Mutating an antibody Fv against an EthD domain protein

The target was an EthD domain-containing protein from Sphingomonas. Its binding site combined a helical surface rich in charged residues with hydrophobic strands and neighboring loops.

Target sequence: MTIAFAVPRGRTAGNLAPPPPFEQRIVPPAAPGRGQIMVKFTILLKRKPSLTHDQFVEHHRNIHADLFMSVAVVKATVRRYVQQHALPVELPGMPPVKYDGVTELWFDDVEALERCFSDSEYLQRIRPDEESFLDLHGCDFIVSRENVVKA

Starting Fv: VH: QVHLVQSGSELKKPGASVKVSCKASGYNFTDNFMKWVRQAPGQGLEWMGWIMPYYDFSAYAQGFTGRFVFSLDTSVDTAFLEISSLKTEDTGIYYCATSLPEKDEDTDDYHYGKDVWGRGTLVTVSS VL: QSVLTQPPSASGTPGQSVNISCSGSSSNIGSKYVYWYQQLPGTAPKLLIYRNNNRPSGVPDRFSGSKSDTSASLAISGLRSEDEADYYCATPDNSEVRTLFGGGTKLTVL

The predicted pose of the binder on its target:
């Protein structure tokens, strides 16, 4: 099984025009155990330099999570949403922690992922909030499939 | 209107590299995924992967995770495909494509049915 | 490994109707949207049908799509010589973060 990985590249500021309206064709989520293989989108998060780690965690947990879940395309496409927040743990001989947290999103397929992140409401409401607390250039991204070895 | 203008054909030897460009116009480049498709001579279409321009993040299909790299220059709304260590089996036409919403004139609603493809870039790899 | 199976060829005479089939599985056609592309000789593919049965602006209504169970079909009524092309079905693939294309069907109009 081969998992595709990509390294993020820098973005040019100023290309943030409002997206066109997205067609509202809601497909019900697939029931668990229907034999579908899910796609997982993992975002390794770096906070905006103006925030402390604790300020980042507070915003991500209490403001961003509620905003994210309030958007219709998110409700229709994201099957599972998990946030992880780095603990202040040092492990001898290991490099310093690079990230403040991790976002994990499960989608039915790449088309659902594309629909979510190109949706007009997402772009108008969620994307500006991402920019308010994240250093998006410092974030890294993985699209993957899980192999659950032990539940 | 909406255009994807691709660079011209390339003739290369095995082991060389090639960089195909795809210049977008007439739509919001950063809001829409760019997709890459290969077509070997006399063969069908093969999806290579996509890039999210806003995050500058690429995902590749199996078989395209090594020598193939998607990249961008958002200052000129251009996507690139680079293929390194070219092999003769890389010979084919390489397309860029994007999918855009389209307004339904009868209902004033939008639907996801506008598809835009570049004309393709022929890459020939021969000894 | 998921595969979308199309007949390699189809034919008809002007004015006839033809159907082009696309067979898959419950993990693709059975649960996902199906797309159809037309590729005229020497040109880029063109989206013909999106999300099972919808036509983009500019596609004549003699082209129609349908799906049932794990199969999809493209119907072309009132065949014209300009319909001579390759036709591809496409659908998302859960396993590898990609879109599957069928092998293509070459339509000949006699």
């Amino acid at each position: 099984m081969t998992i595709a990985f990509a390294v993020p590249r820098g973005r040019t500021a100023g290309n943030l025009a409002p997206p066109p309206p997205f067609e509202q064709r809601i497909v019900p989520p697939a029931a668990p155990g229907r034999g579908q293989i899910m796609v997982k989108f993992t975002i390794l998060l770096k906070r905006k330099p103006s925030l402390t780690h604790d300020q980042f965690v507070e915003h991500h947990r209490n403001i961003h999570a509620d905003l994210f879940m309030s958007v219709a395309v998110v409700k229709a496409t994201v099957r599972r949403y998990v946030q992880q927040h780095a603990l202040p743990v040092e492990l001898p001989g290991m490099p310093p922690v690079k990230y403040d947290g991790v976002t994990e999103l499960w989608f039915d397929d790449v088309e659902a992922l594309e629909r979510c992140f190109s949706d007009s409401e997402y772009l108008q409401r969620i994307r500006p909030d991402e920019e308010s607390f994240l250093d998006l250039h410092g974030c890294d991204f993985i699209v993957s499939r899980e192999n659950v070895v032990k539940a | 209107q909406v255009h994807l203008v691709q660079s011209g054909s390339e003739l290369k030897k095995p082991g060389a590299s090639v960089k195909v460009s795809c210049k977008a116009s007439g739509y919001n480049f950063t809001d829409n995924f760019m997709k890459w498709v290969r077509q070997a001579p006399g063969q069908g279409l093969e999806w290579m992967g996509w890039i999210m321009p806003y995050y500058d993040f690429s995902a590749y299909a199996q078989g395209f995770t090594g020598r193939f790299v998607f990249s961008l220059d958002t200052s000129v709304d251009t996507a690139f495909l680079e293929i390194s260590s070219l092999k003769t089996e890389d010979t084919g036409i390489y397309y860029c494509a994007t999918s855009l919403p389209e307004k339904d004139e009868d209902t004033d609603d939008y639907h996801y049915g506008k598809d835009v493809w570049g004309r393709g870039t022929l890459v020939t790899v021969s000894s | 490994q998921s595969v979308l199976t199309q007949p390699p060829s189809a034919s008809g005479t002007p004015g006839q109707s033809v159907n082009i089939s696309c067979s898959g599985s419950s993990s693709n056609i059975g649960s996902k949207y199906v797309y159809w592309y037309q590729q005229l000789p020497g040109t880029a593919p063109k989206l013909l049908i999106y999300r099972n049965n919808n036509r983009p602006s500019g596609v004549p209504d003699r082209f129609s799509g349908s799906k049932s169970d794990t199969s999809a079909s493209l119907a072309i009524s009132g065949l014209r010589s300009e319909d001579e092309a390759d036709y591809y079905c496409a659908t998302p693939d859960n396993s590898e973060v990609r879109t599957l294309f069928g092998g293509g069907t070459k339509l000949t109009v006699l």

All structures and changes in binding were predicted by computation, and none was checked by experiment. Numbering runs sequentially along each chain, without an antibody scheme. Antibody residues are marked VH or VL, and unmarked residues belong to the target. Each variant was built on the best design so far, called the reference, and compared with it.

The first variant was VH Ser99→Arg/VL Ser95→Gly. The VH serine had no steady contact, while the VL serine hydrogen-bonded to Arg145 through its backbone. Predicted affinity improved over the starting Fv, and this variant became the reference. The arginine formed a salt bridge with Glu111, and the glycine only grazed the target. The new charge pair probably helped, although neither mutation was tested alone.

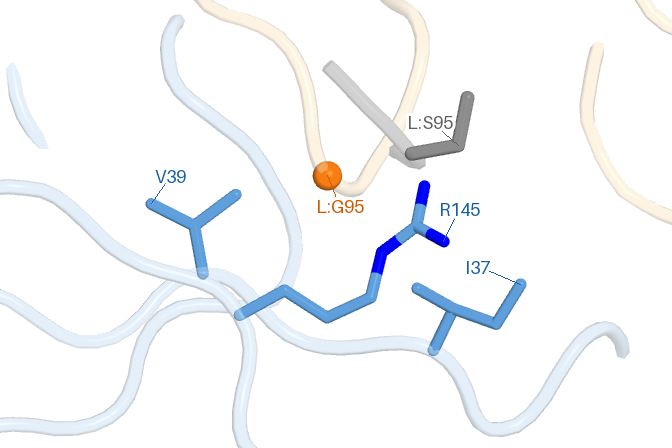
VL Ser95→Gly near Ile37, Val39 and Arg145, with the old side chain gray, the new residue orange and target residues blue. These views use one predicted model apiece and draw its polar contacts as dashes; the text follows the consensus of the predictions, so the two can differ.

VH Phe33→His/VL Ser26→Gln replaced a ring lying against Leu113 and Glu114 and a serine with no lasting contact. With these mutations, modelled binding was greatly reduced. The histidine kept Glu114 but lost Leu113, and the glutamine found no partner. A smaller, polar ring likely suited the leucine poorly.

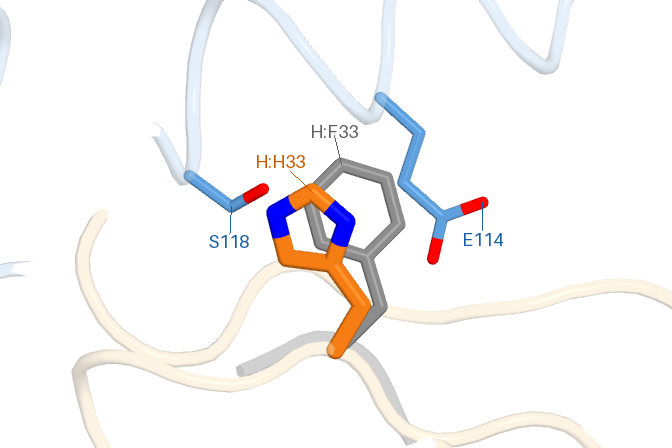
VH Phe33→His near Glu114 and Ser118, with the old binder overlaid on the new pose.

VH Asp31→Arg/VH Arg99→Val changed the salt-bridge partners of Arg127 and Glu111, respectively. The variant was predicted to bind far less strongly than the reference. Both bridges disappeared, though VH Arg31 still touched Leu123 as the aspartate had. Lost charge complementarity was the likely cause.

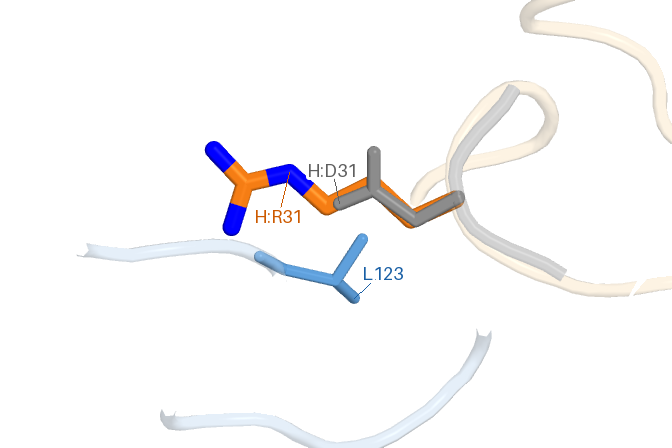
VH Asp31→Arg beside Leu123, overlaid in the new pose.

In VH Tyr55→Phe/VL Pro92→Ser, the original tyrosine rested on Phe117 and Phe141, and the proline on Asp109 and Glu111. The variant showed reduced computed binding. The phenylalanine preserved the aromatic packing, while the serine hydrogen-bonded to Asp109 but left Glu111. Losing either the proline's packing or the tyrosine's hydroxyl may have been responsible.

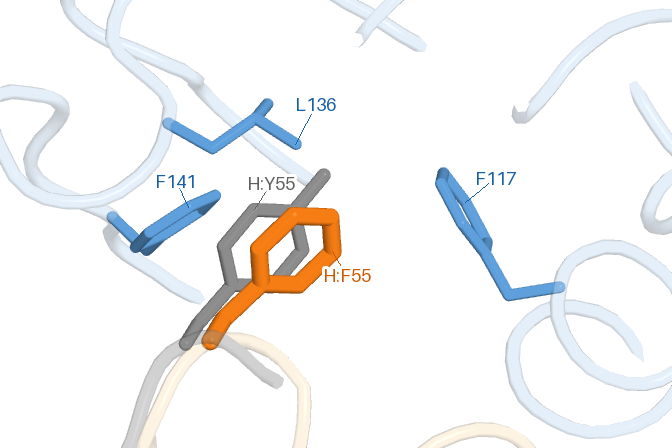
VH Tyr55→Phe among Phe117, Leu136 and Phe141, overlaid in the new pose.

VH Tyr55→His/VH Phe57→Leu altered the same tyrosine and a phenylalanine covering Phe41, Phe141, Ile142 and Val143. Predicted affinity fell far below that of the reference. The histidine lost Phe117, and the leucine lost Ile142 and Val143. Smaller side chains apparently could not span this hydrophobic patch.

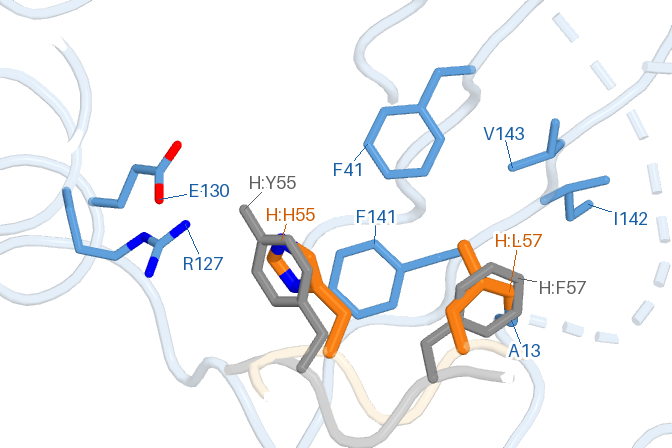
VH Tyr55→His/VH Phe57→Leu near Phe41, Phe141, Ile142 and Val143.

VH Arg99→Asn/VH Tyr112→Glu replaced the arginine paired with Glu111 and a tyrosine that lay against Arg115 and Ser118, hydrogen-bonding to Ser118 and the Glu114 backbone. With this pair, binding was expected to weaken. The asparagine met Pro8 and the Arg9 backbone instead, while the glutamate sat near Glu111. A favorable charge pair had probably given way to repulsion.

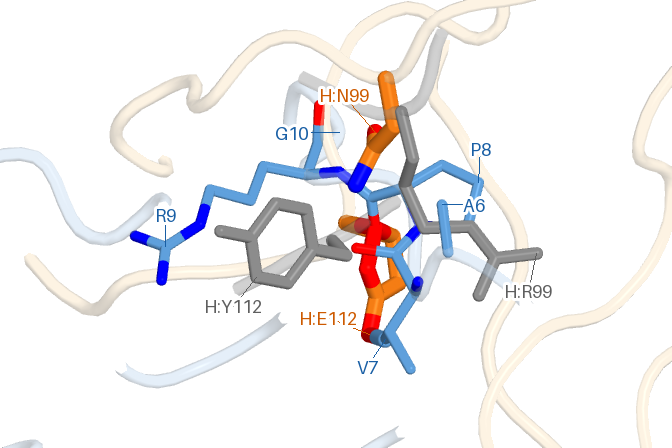
VH Arg99→Asn/VH Tyr112→Glu with Pro8 and Arg9, overlaid in the new pose.

VH Tyr54→Phe/VH Phe57→Gly changed a tyrosine that touched Arg127 and Leu136 and hydrogen-bonded to Glu131, together with the ring covering the strands. In the model, the variant bound much less strongly than the reference. VH Phe54 stayed packed but lacked the hydrogen bond, and the glycine only brushed Phe141. Uncovering the hydrophobic patch plausibly hurt, though the two effects were not separated.

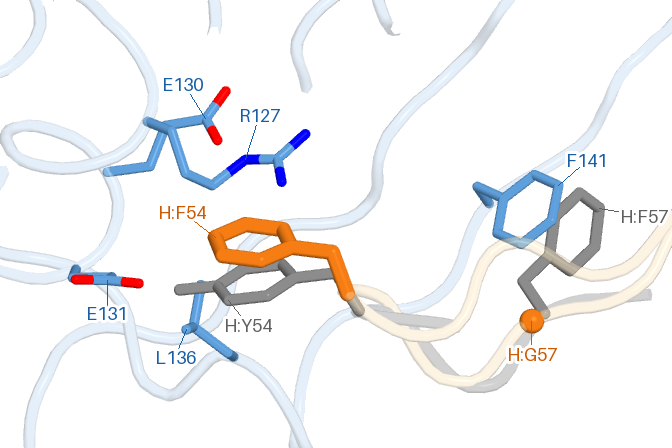
VH Tyr54→Phe/VH Phe57→Gly near Arg127, Glu131, Leu136 and Phe141, overlaid in the new pose.

VH Tyr55→Phe/VH Tyr112→Arg replaced one tyrosine on Phe117 and Phe141 and another on Arg115 and Ser118. The variant showed reduced predicted binding. The phenylalanine again kept its packing, but the arginine made no stable contact, suggesting that this stretch of helix preferred a ring to a flexible, charged chain.

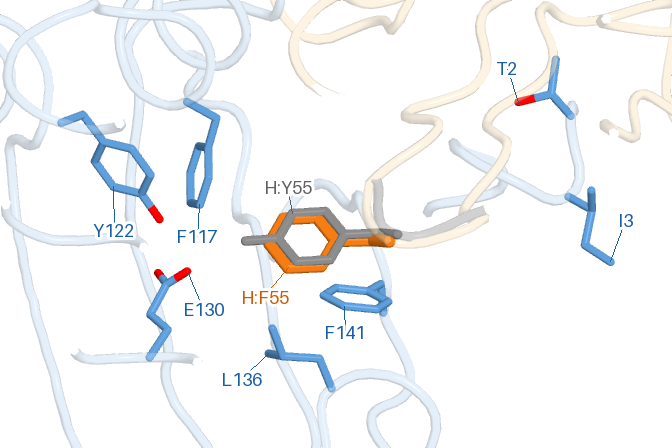
VH Tyr55→Phe near Phe117, Glu130, Leu136 and Phe141.

VH Pro101→Ile/VH Tyr112→Phe changed a proline that scarcely reached Ser118 and the tyrosine hydrogen-bonded to that serine. Computed affinity improved, and the variant became the reference, retaining VH Arg99 and VL Gly95. Both new side chains settled against Arg115 and Ser118, the phenylalanine also touching Glu114. In the shifted pose, VH Arg99 formed a salt bridge with Glu114, and VL Arg51 no longer lay near the like-charged Arg115. Broader packing and better charge placement seemingly outweighed the lost hydrogen bonds, but neither mutation could be credited alone.

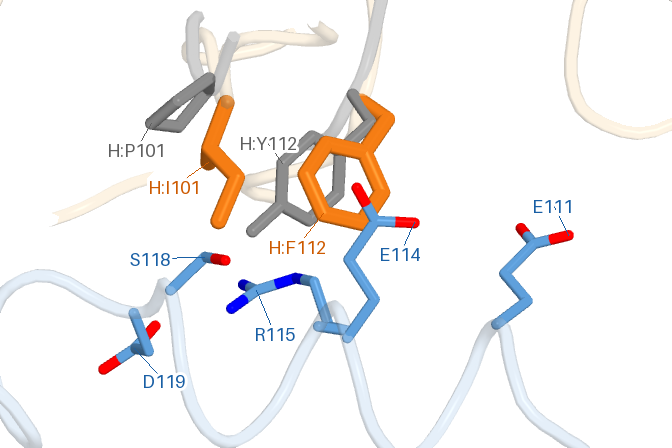
VH Pro101→Ile/VH Tyr112→Phe near Glu114, Arg115 and Ser118.

VL Glu96→Val/VL Val97→Ile replaced a glutamate paired with Arg145 and a valine seated on Val110 and Val143. With these changes, predicted binding dropped sharply. The Fv took a different pose, without that salt bridge and with the isoleucine against Ser144 and Arg145. The missing charge, the added bulk or both may have displaced the loop.

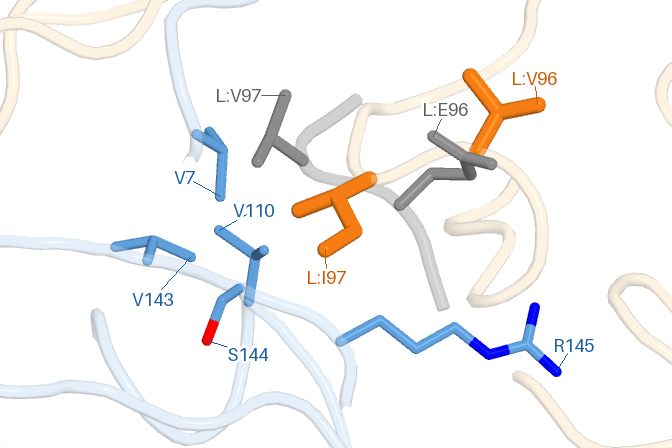
VL Glu96→Val/VL Val97→Ile near Val110, Val143, Ser144 and Arg145.

VH Tyr54→Asp/VH Thr107→Leu changed the tyrosine contacting Arg127, Glu131 and Leu136, and a threonine with no regular partner. The variant was expected to bind far more weakly than the reference. The aspartate paired with Arg127 and the leucine reached Pro21, but VH Arg99 and VL Glu96 lost their bridges to Glu114 and Arg145. The new contacts apparently could not make up for these and the ring's broad packing.

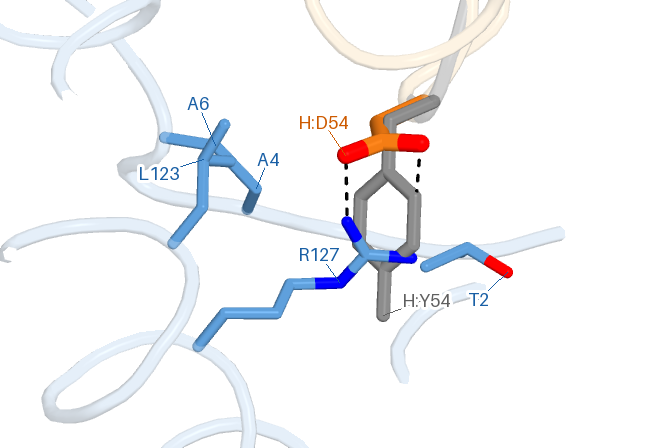
VH Tyr54→Asp near Leu123 and Arg127, overlaid in the new pose.

In VH Lys35→His/VL Asn52→Met, the original lysine formed a salt bridge with Glu114, and the asparagine hydrogen-bonded to the Val27 backbone. The variant showed reduced modelled binding. The histidine offered Glu114 only a hydrogen bond, and the methionine had no steady contact. Weaker polar anchoring at either position could explain the decline.

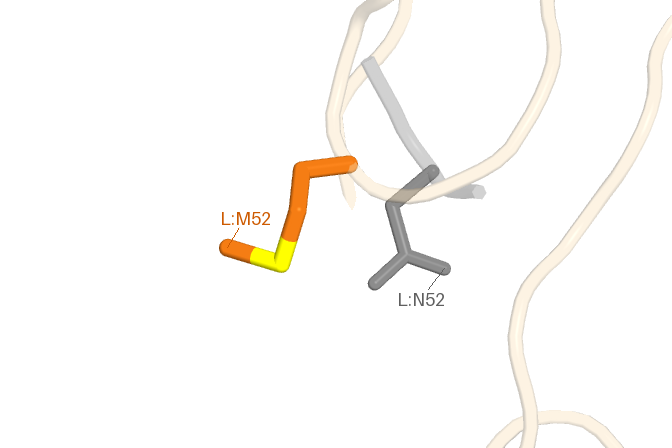
VL Asn52→Met overlaid in the new pose, with no target residue close enough to draw.

VH Asp31→Asn/VL Val97→Phe replaced an aspartate that now touched only Leu123, and the valine on Val110 and Val143. Predicted affinity was greatly diminished. The asparagine kept Leu123, but the phenylalanine moved to Ile3 and Val39, and VL Glu96 lost Arg145. The ring was probably too large for the valine's seat, although the lost negative charge may also have mattered.

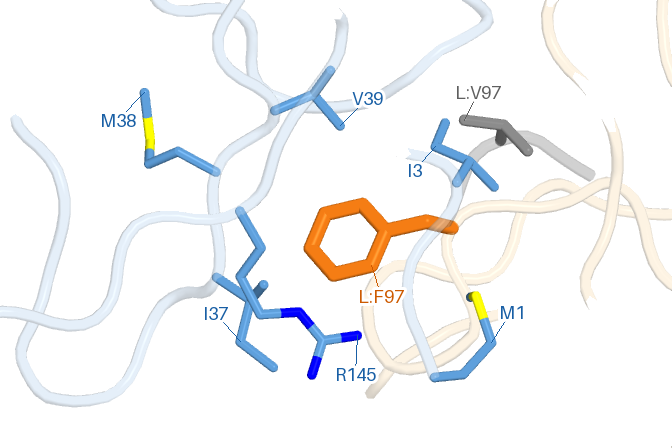
VL Val97→Phe near Ile3, Ile37, Val39 and Arg145, overlaid in the new pose.

VH Ile101→Val/VL Val97→Ala shortened the isoleucine on Arg115 and Ser118 and the same VL valine. With both applied, computed binding was much weaker. VH Val101 made no lasting contact, the alanine merely skimmed Val39 and Val110, and VH Arg99 lost its bridge to Glu114. Both replacements seemed too short to hold the packing.

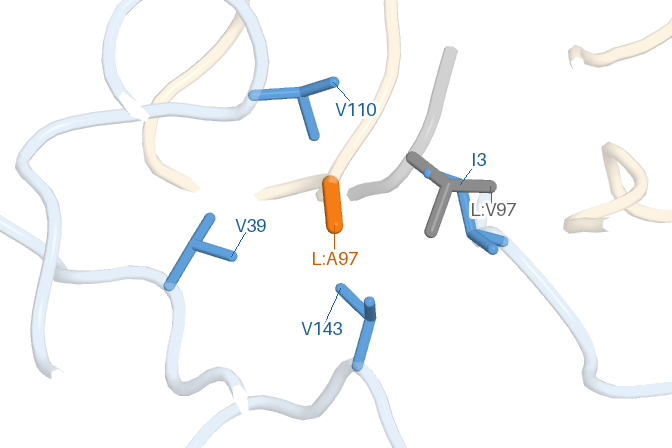
VL Val97→Ala near Val39, Val110 and Val143, overlaid in the new pose.

VH Asp31→Leu/VH Phe33→Asn changed the aspartate on Leu123 and the ring on Leu113 and Glu114. The variant was predicted to bind far less strongly than the reference. It could not be placed reliably on the target, so contacts could not explain the result.

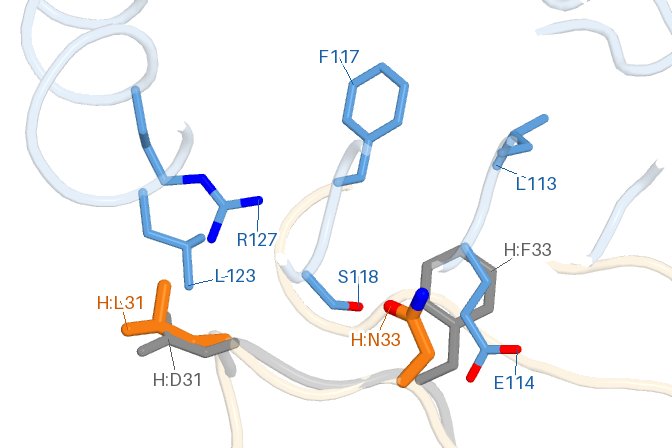
VH Asp31→Leu/VH Phe33→Asn laid onto the reference pose, near Leu113, Glu114, Leu123 and Arg127.

The best design overall carried VH Ser99→Arg/VH Pro101→Ile/VH Tyr112→Phe/VL Ser95→Gly. Its interface was modelled with confidence, and its predicted binding was far better than that of the starting Fv.

Final Fv: VH: QVHLVQSGSELKKPGASVKVSCKASGYNFTDNFMKWVRQAPGQGLEWMGWIMPYYDFSAYAQGFTGRFVFSLDTSVDTAFLEISSLKTEDTGIYYCATRLIEKDEDTDDYHFGKDVWGRGTLVTVSS VL: QSVLTQPPSASGTPGQSVNISCSGSSSNIGSKYVYWYQQLPGTAPKLLIYRNNNRPSGVPDRFSGSKSDTSASLAISGLRSEDEADYYCATPDNGEVRTLFGGGTKLTVL

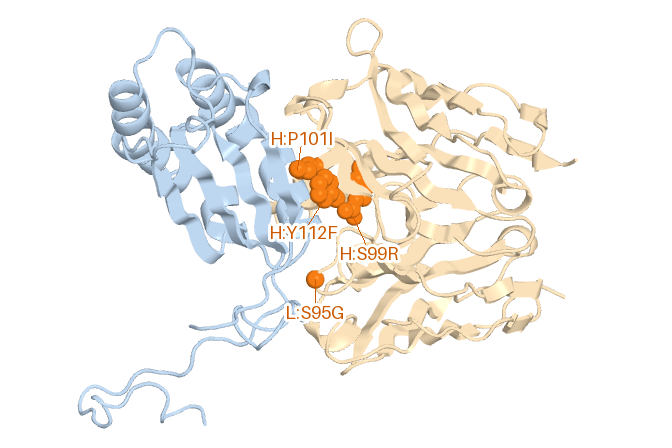
The final complex, with the target pale blue, the Fv pale orange and the mutated side chains as orange spheres.

The predictions favored an aromatic core: VH Phe57 across the hydrophobic strands, VH Tyr55 on Phe117 and Phe141, VH Tyr54 on Arg127, Glu131 and Leu136, and VH Phe33 on Leu113. Along Arg115 and Ser118, they preferred sizable nonpolar side chains, VH Ile101 together with VH Phe112. Around this packing they favored complementary charges, with VH Lys35 and VH Arg99 facing Glu114 and VL Glu96 facing Arg145, and they supported keeping VH Asp31 and the compact VL Val97. Because mutations came in pairs, each preference remained an inference. The changes to avoid appeared to be shrinking the aromatic residues, breaking the charge pairs, placing a charge at VH 112 and resizing VL 97 in either direction.